The starting design was a nanobody modelled against a face of holo-[acyl-carrier-protein] synthase from Candidatus Pelagibacterales, a surface built mostly of strands and rich in nonpolar side chains. All structures here were computed, and every verdict rests on prediction rather than on a measured affinity.

Target sequence: MRIVGIGVDIIENKRIKNSLKNLKFRKRIYSTKELAQSSLSKNKVGFFSKRFAAKEAFAKALGTGFSGNLNFKDIEIVNDKKGKPYYLKSKKISKIIHKNFNIKKYNCFLSISDEKDYSTAFTIIQSI

Starting nanobody: QVQLVESGGGLVQTGDSLRLSCAASGRIDNIVVMGWFRQAPGKERELVAAIIVALGLTYYADFAKGRFTISRDNAKNMLYLRMSSLKPEDTAVYYCAAITASKDKKYYQIENYWGQGTQVTVSS

Folding the sequences together gives this model.
């Protein structure tokens, strides 16, 4: 196992609260699945803030940020049966990881934390 | 080079507490993240907890939240993991890890350093 990328992001929840007022912002940043999942959340600002931080952390772990063909909504966060958040694998993301790190098999770690005013995310990309 | 030496593992009973220690030495100036990973038999190595060295920010895997605490003594270059309310599922080899980042050659380089691991066994 070799760690090839790491990323950390911290975002103020009120920045996201204000940005969520804009429908174009919501549709640009969050996938259809994530928007649907938000309807089940009792804390919508927290839900979106955590995902925004996770997307930023992932882009940082790639080492290239949101350049070229990579958009925020291409990085999707879902929950497993136990409610654990993880990055959804996709062909687009796998191609980017292969291009950036020359690896075909990989895992991504995601840890999300929130405070009253902030959401943070920590990401590790590792080769298998 | 960074050298990491873990200690504090052992056999304990369900519900017990245990503190793991990791001494870091060598060229430690470029360490940006330290963490604990674990590997149970037949499973892949997984993150338990991490600390961002410069900021002191901590991150935990979901299974560790509320039970485990990562901490660092900067003066002694020691990393700790206090584990409480231990369960048989926590049985694994625990590894200390250090991740360095440098810009020495105009490129950002990530290097991983690992200890040899310390066994934690939690009996029912």
């Amino acid at each position: 196992m070799r760690i090839v990328g790491i990323g950390v992001d911290i975002i103020e929840n009120k920045r996201i609260k204000n940005s969520l007022k804009n429908l174009k912002f919501r549709k640009r940043i969050y996938s259809t699945k994530e928007l649907a999942q938000s309807s089940l959340s009792k804390n919508k600002v927290g839900f979106f803030s955590k995902r925004f931080a996770a997307k930023e952390a992932f882009a940082k772990a790639l080492g290239t940020g949101f350049s070229g063909n990579l958009n925020f909504k291409d990085i999707e966060i879902v929950n497993d049966k136990k409610g654990k958040p993880y990055y959804l694998k996709s062909k687009k993301i796998s191609k980017i990881i292969h291009k950036n790190f020359n690896i075909k098999k990989y895992n991504c770690f995601l840890s999300i934390s929130d405070e009253k005013d902030y959401s943070t995310a920590f990401t590790i990309i590792q080769s298998i | 080079q960074v050298q990491l030496v873990e200690s504090g593992g052992g056999l304990v009973q369900t519900g017990d507490s245990l503190r793991l220690s990791c001494a870091a030495s060598g060229r430690i100036d470029n360490i940006v993240v330290m963490g604990w990973f674990r590997q149970a038999p037949g499973k892949e190595r997984e993150l338990v907890a991490a600390i961002i060295v410069a900021l002191g920010l901590t991150y935990y895997a979901d299974f560790a939240k509320g039970r485990f605490t990562i901490s660092r003594d900067n003066a002694k270059n020691m990393l700790y993991l206090r584990m409480s309310s231990l369960k048989p599922e926590d049985t694994a080899v625990y590894y200390c890890a250090a991740i360095t980042a440098s810009k020495d050659k105009k490129y950002y380089q990530i290097e991983n350093y690992w200890g040899q691991g310390t066994q934690v066994t939690v009996s029912s």

Residues are numbered sequentially along each chain, without an antibody numbering scheme. The binder's Val33 in CDR1, and Ala50 and Ile52 in CDR2, gathered around the target's Phe122. Also in CDR2, Leu57 rested on the target's Ile10, and Tyr59 lay across the neighbouring strands. In CDR3, Ile99 and Asn112 met the start of the target chain around Ile3. The framework took part too: Phe37, Arg45 and Trp114 covered the target's Met1, and Leu47 lay on its Phe109 and Ile124.

Each candidate was made from, and compared with, the best design up to that point, called the parent.

## Candidate 1: Ile110 to Thr

With Ile110 changed to Thr, the complex was predicted to be much more loosely bound. In the parent, this CDR3 residue only grazed the target's Ile3, Val4 and Ile6, yet the candidate had no reliable pose. A smaller, more polar side chain may have suited that greasy patch poorly.

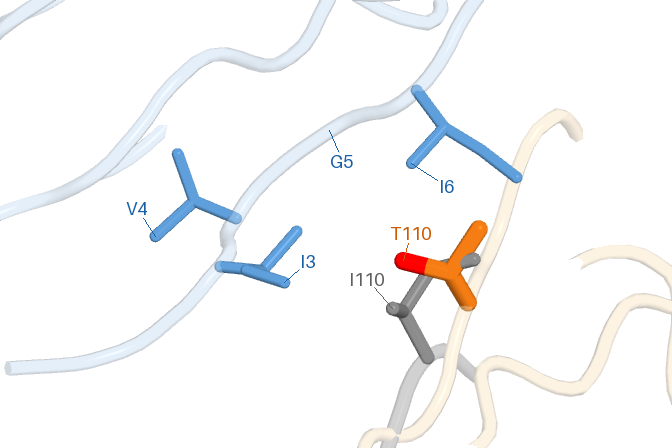
Ile110 to Thr beside the target's Ile3, Val4, Gly5 and Ile6, with the old side chain gray, the new one orange and target residues blue. Only one of the repeated predictions is pictured each time, with dashes for its possible hydrogen bonds; the discussion ignores those that don't recur across predictions.

## Candidate 2: Leu57 to Asn

Changing Leu57 to Asn brought a large predicted regression from the parent. Leucine had rested on the target's Ile10, whereas the Asn variant could not be placed with confidence. An amide needs hydrogen-bond partners, which an isoleucine side chain cannot supply.

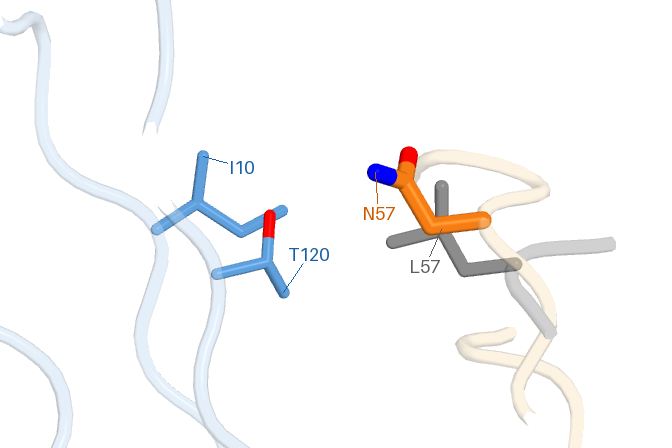
Leu57 to Asn, shown with the target's Ile10 and Thr120.

## Candidate 3: Leu57 to Arg and Ile110 to Tyr

Carrying both Leu57 to Arg and Ile110 to Tyr, the binder was predicted to bind worse than the parent. The edits put a charge where the binder had met the target's Ile10, and a ring where it had brushed Ile3, Val4 and Ile6. No dependable pose emerged, and this candidate alone could not separate their effects.

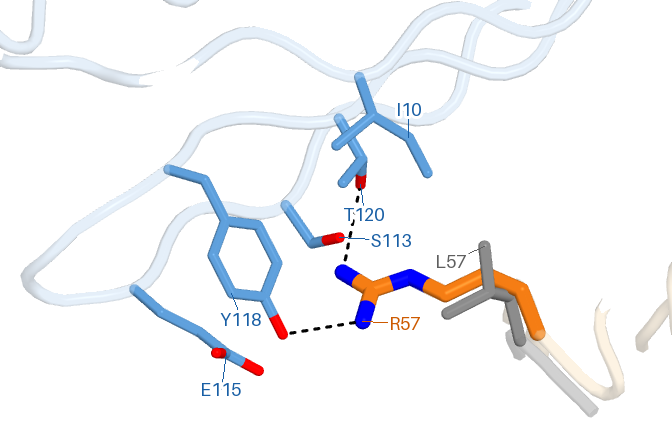
Leu57 to Arg, one of the two edits, with the target's Ile10, Ser113, Glu115, Tyr118 and Thr120.

## Candidate 4: Leu57 to Val

With Leu57 changed to Val, the modelled complex seemed more loosely bound, and its pose was uncertain. Valine is still nonpolar, but it is shorter and may have reached the target's Ile10 less well.

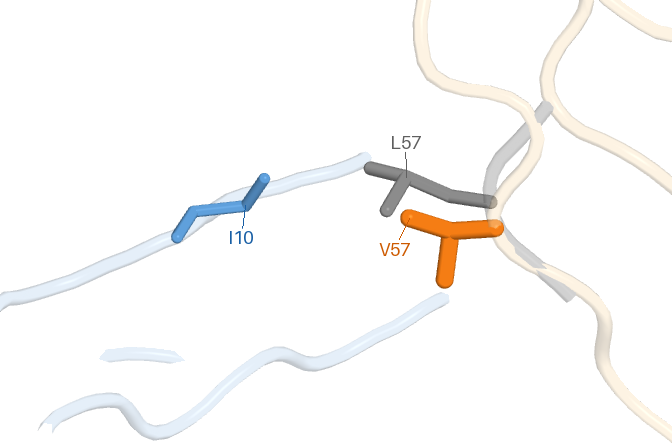
Leu57 to Val next to the target's Ile10.

## Candidate 5: Tyr59 to Arg

The edit of Tyr59 to Arg was a large computed step back from the parent. The tyrosine had spread over the target's Val8, Ser111, Thr120, Ala121 and Phe122, while the Arg variant found no convincing placement. A flexible, charged side chain was probably a poor substitute for a broad ring on this largely nonpolar surface.

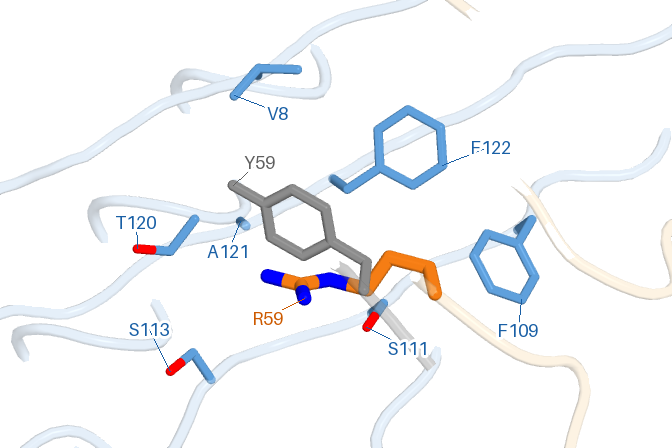
Tyr59 to Arg among target residues including Val8, Phe109, Ser111, Thr120 and Phe122.

## Candidate 6: Thr58 to Val

Carrying Thr58 to Val, the binder was expected to bind much like the parent. Neither residue kept a consistent contact with the target, so exchanging a hydroxyl for a methyl group at this CDR2 position apparently mattered little. The edit was not kept.

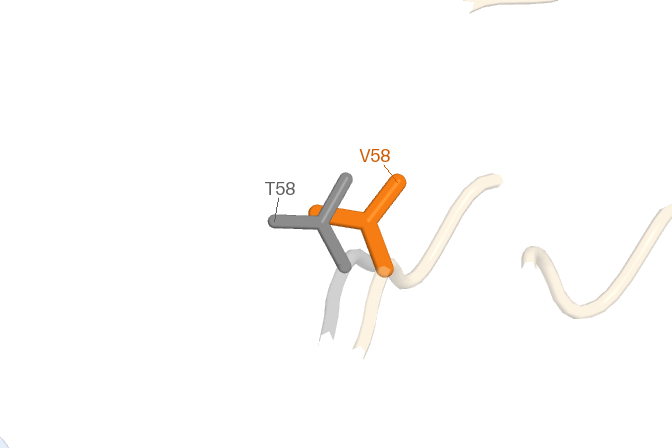
Thr58 to Val, with no target residue close enough to be drawn.

## Candidate 7: Ala50 to Thr

With Ala50 changed to Thr, the predicted complex seemed looser. Alanine's methyl group had sat against the target's Phe122, and the variant lacked a trustworthy pose. Threonine may have crowded the ring or brought a hydroxyl into a place with no partner for it.

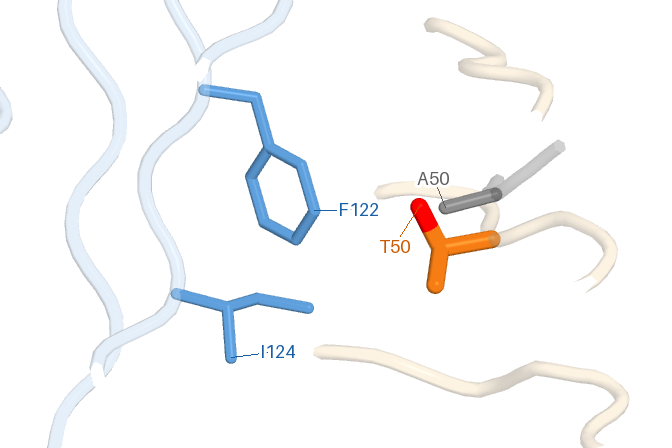
Ala50 to Thr near the target's Phe122 and Ile124.

## Candidate 8: Ile99 to Trp

Replacing Ile99 with Trp was predicted to be a major setback relative to the parent. Isoleucine had fitted against the target's Ile3 and Ile6, but no firm pose was found with tryptophan. Both are hydrophobic, so the much larger, rigid ring system was the likely difficulty.

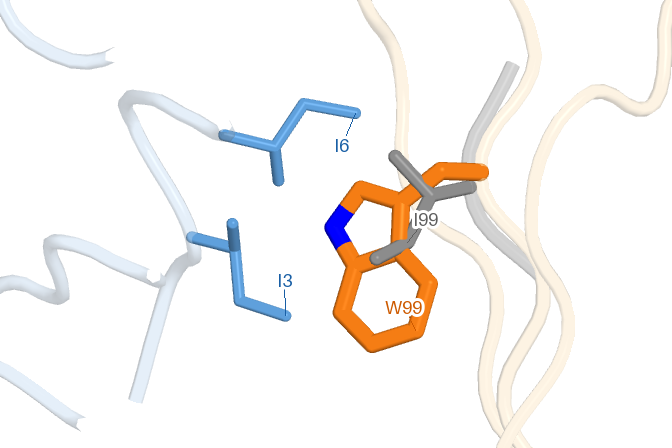
Ile99 to Trp, with the variant laid onto the parent's pose beside the target's Ile3 and Ile6.

## Candidate 9: Val33 to Gly

Carrying Val33 to Gly, the binder was predicted to bind far worse than the parent. Valine had formed part of the cluster around the target's Phe122, and without it the pose was unreliable. Glycine removes the side chain and frees the backbone, so it may have both left a gap and loosened CDR1.

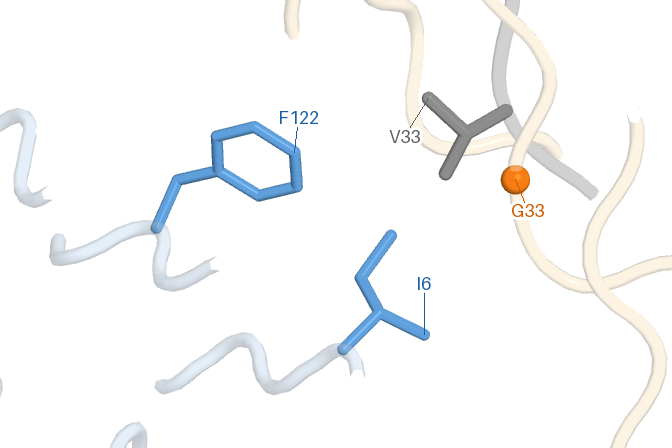
Val33 to Gly, shown with the target's Ile6 and Phe122.

## Candidate 10: Leu57 to Gln

With Leu57 changed to Gln, the computed complex seemed much more loosely bound. No credible pose replaced the one in which leucine met the target's Ile10. Glutamine is longer than asparagine but fared similarly, suggesting that the polar amide was the shared problem.

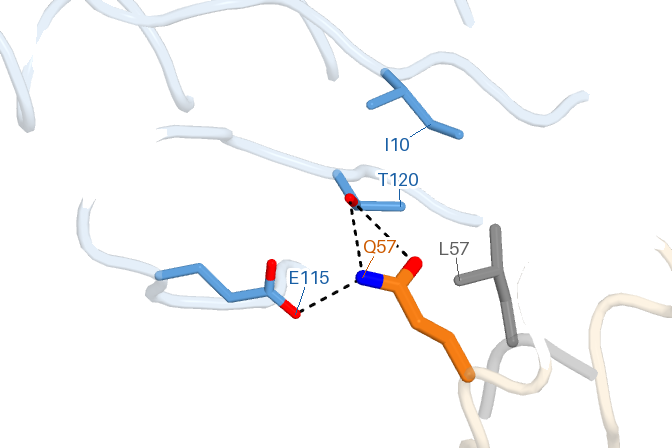
Leu57 to Gln with the target's Ile10, Glu115 and Thr120.

## Candidate 11: Leu57 to Ile

The edit of Leu57 to Ile was a predicted regression from the parent, again with an unsettled pose. Isoleucine matches leucine in size but, like valine, branches next to the backbone. Both cost less than the amides, which suggested that nonpolar character helped beside the target's Ile10 but that shape counted as well.

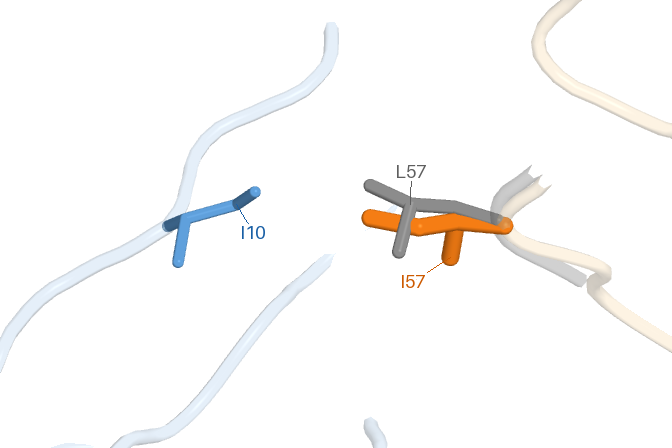
Leu57 to Ile beside the target's Ile10.

## Candidate 12: Thr100 to Ser and Ile110 to Tyr

Carrying Thr100 to Ser and Ile110 to Tyr, the binder was predicted to bind better than the parent. Position 100 had no lasting target contact before or after. Where Ile110 had only skimmed the target, Tyr110 lay against its Val4, Gly5 and Ile6. A glycine leaves room for a flat ring to approach a strand, making the tyrosine a plausible source of the gain, although neither edit was tested alone. This candidate became the parent, and both edits were carried forward.

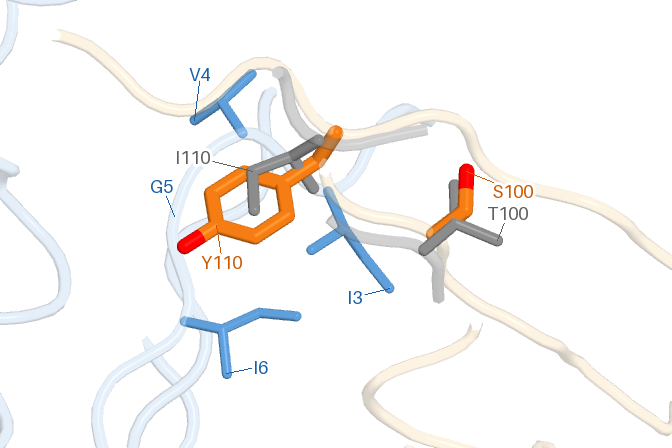
Ile110 to Tyr and Thr100 to Ser, with the target's Ile3, Val4, Gly5 and Ile6.

## Candidate 13: Ile52 to Leu

With Ile52 changed to Leu, the complex was predicted to be much more tightly bound. Both side chains touched the target's Val8 and Phe122, but the pose shifted. The binder's Leu57 now lay on the target's Thr120 and Phe122, and the backbone of its Thr58 formed a hydrogen bond to the target's Ser111. In exchange, the binder's Ala50 left the target's Phe122, and Tyr59 lost its packing and hydrogen bond with the target's Thr120.

Moving the branch one carbon outward may have let CDR2 settle more snugly onto the strands. This candidate became the parent.

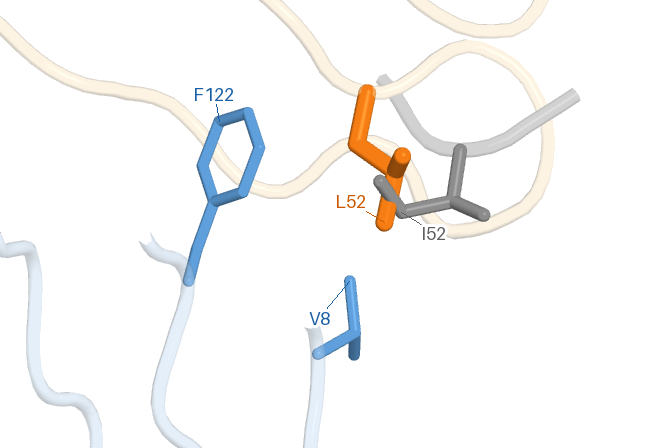
Ile52 to Leu against the target's Val8 and Phe122.

## Candidate 14: Lys105 to Thr

Changing Lys105 to Thr left predicted binding about level with the parent's. This CDR3 position made no regular contact with the target in either form, consistent with its charge contributing little. The parent was retained.

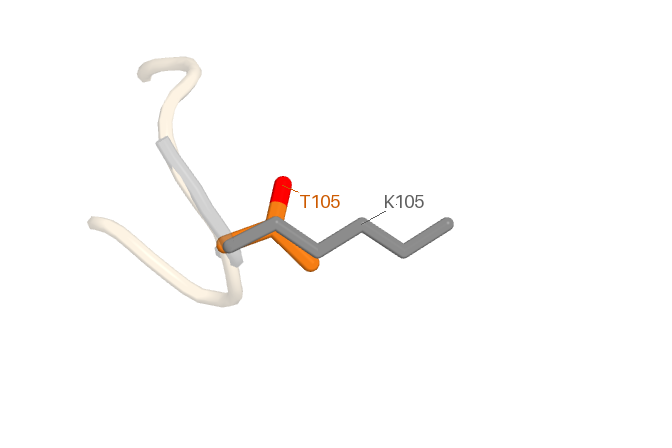
Lys105 to Thr, with no target residue near enough to show.

## Candidate 15: Leu57 to Arg

Carrying Leu57 to Arg on the updated parent, the binder was expected to bind worse. Leucine had covered the target's Thr120 and Phe122, whereas arginine lay against Ile10 in a shifted pose. The binder's Ala50 returned to the target's Phe122 and Tyr59 to its Thr120. However, the Thr58 backbone lost its bond to the target's Ser111, and Tyr59 lost a hydrogen bond to the target's Lys84 and contact with Phe109.

The binder had thus slipped back toward its earlier seating. Arginine's long stem can offer some nonpolar packing, but apparently could not reproduce leucine's fit.

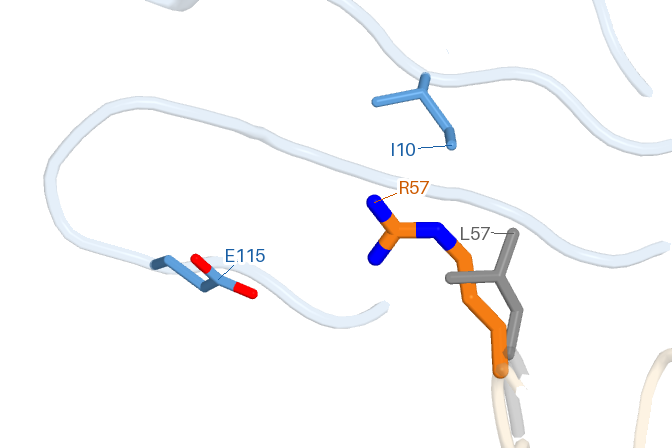
Leu57 to Arg, with the parent laid onto the new pose near the target's Ile10 and Glu115.

## Candidate 16: Asn112 to Asp

With Asn112 changed to Asp, the modelled complex seemed far more loosely bound. Both residues touched the target's Arg2 and Ile3 and hydrogen-bonded to the backbone of Ile3, so the local contacts did not explain the drop.

Elsewhere the pose moved: the binder's Phe37 came away from the target's Met1 and Ile3, and Leu57 from its Thr120. The binder gained hydrogen bonds from Glu44 to the target's Asn107 and from Tyr59 to its Thr120, along with Ala50 contact on its Phe122, but these did not compensate. A partly buried charge may have been costly, even beside an arginine.

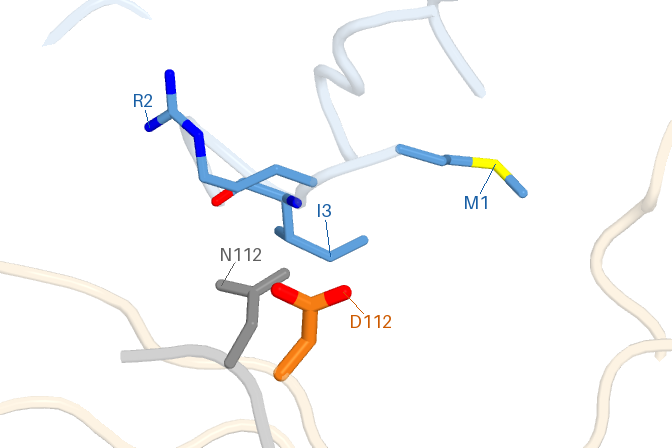
Asn112 to Asp with the target's Met1, Arg2 and Ile3.

## Candidate 17: Tyr108 to Pro

The edit of Tyr108 to Pro was a predicted improvement on the parent. Neither residue touched the target consistently, so the contacts offered no explanation. Proline restricts the backbone and might have steadied CDR3 near Tyr110, though that was only a conjecture. The edit was kept.

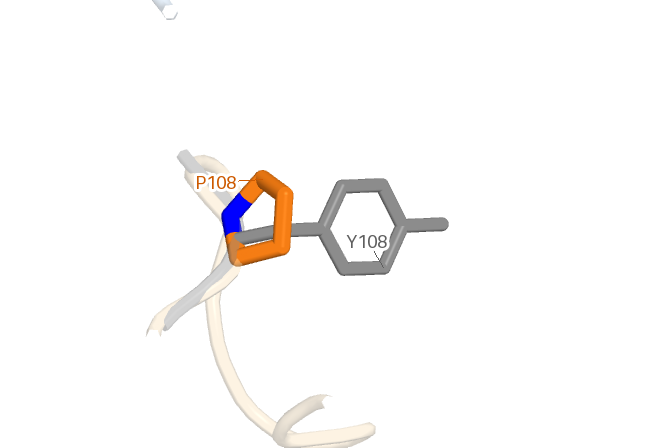
Tyr108 to Pro, with no target residue within drawing range.

## The resulting design

Candidate 17 was the best design overall, with a confidently modelled interface and much better predicted binding than the start. It carried Ile52 to Leu, Thr100 to Ser, Tyr108 to Pro and Ile110 to Tyr.

Final nanobody: QVQLVESGGGLVQTGDSLRLSCAASGRIDNIVVMGWFRQAPGKERELVAAILVALGLTYYADFAKGRFTISRDNAKNMLYLRMSSLKPEDTAVYYCAAISASKDKKYPQYENYWGQGTQVTVSS

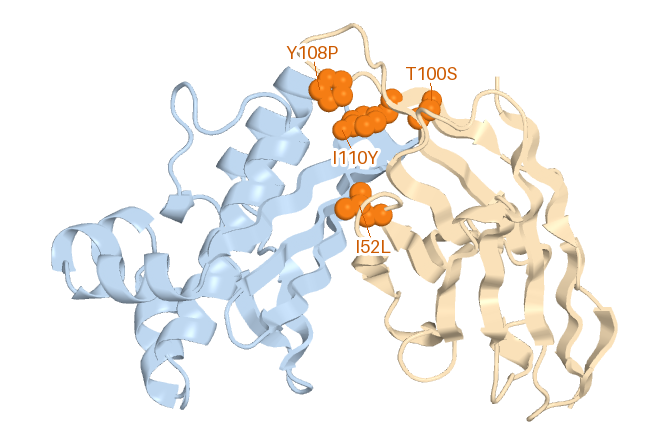
The whole final complex, with the target pale blue, the binder pale orange and the side chains that differ from the start as orange spheres.

## What this target wants from a binder

The predictions favored closely fitted nonpolar side chains around the target's Phe122, supplied by the binder's Val33, Leu52 and Leu57. Leucine outdid isoleucine at both 52 and 57, and nothing tried at 57 matched it. Alongside, the ring of Tyr59 covered the target's Phe109, Leu110 and Ser111, while the Thr58 backbone bonded to that serine.

At the start of the target chain, the models favored a moderate aliphatic residue at binder position 99 and a neutral amide at 112. Tyr110, introduced together with Ser100, lay along the target's Val4 to Ile6 and hydrogen-bonded to its Arg2 and the backbone of Ile6. Proline was preferred to tyrosine at 108, outside the contact surface.

The framework completed the interface, with Phe37, Arg45 and Trp114 on the target's Met1, Leu47 on its Phe109, and Asp62 in a salt bridge with its Lys84, though close to the like-charged Asp80. These positions were never varied.

The predictions argued against charges at binder positions 57, 59 and 112, amides at 57, threonine at 50 or 110, a bulky ring at 99 and loss of the side chain at 33. Overall, they favored keeping this face against nonpolar side chains of well-matched size and branching.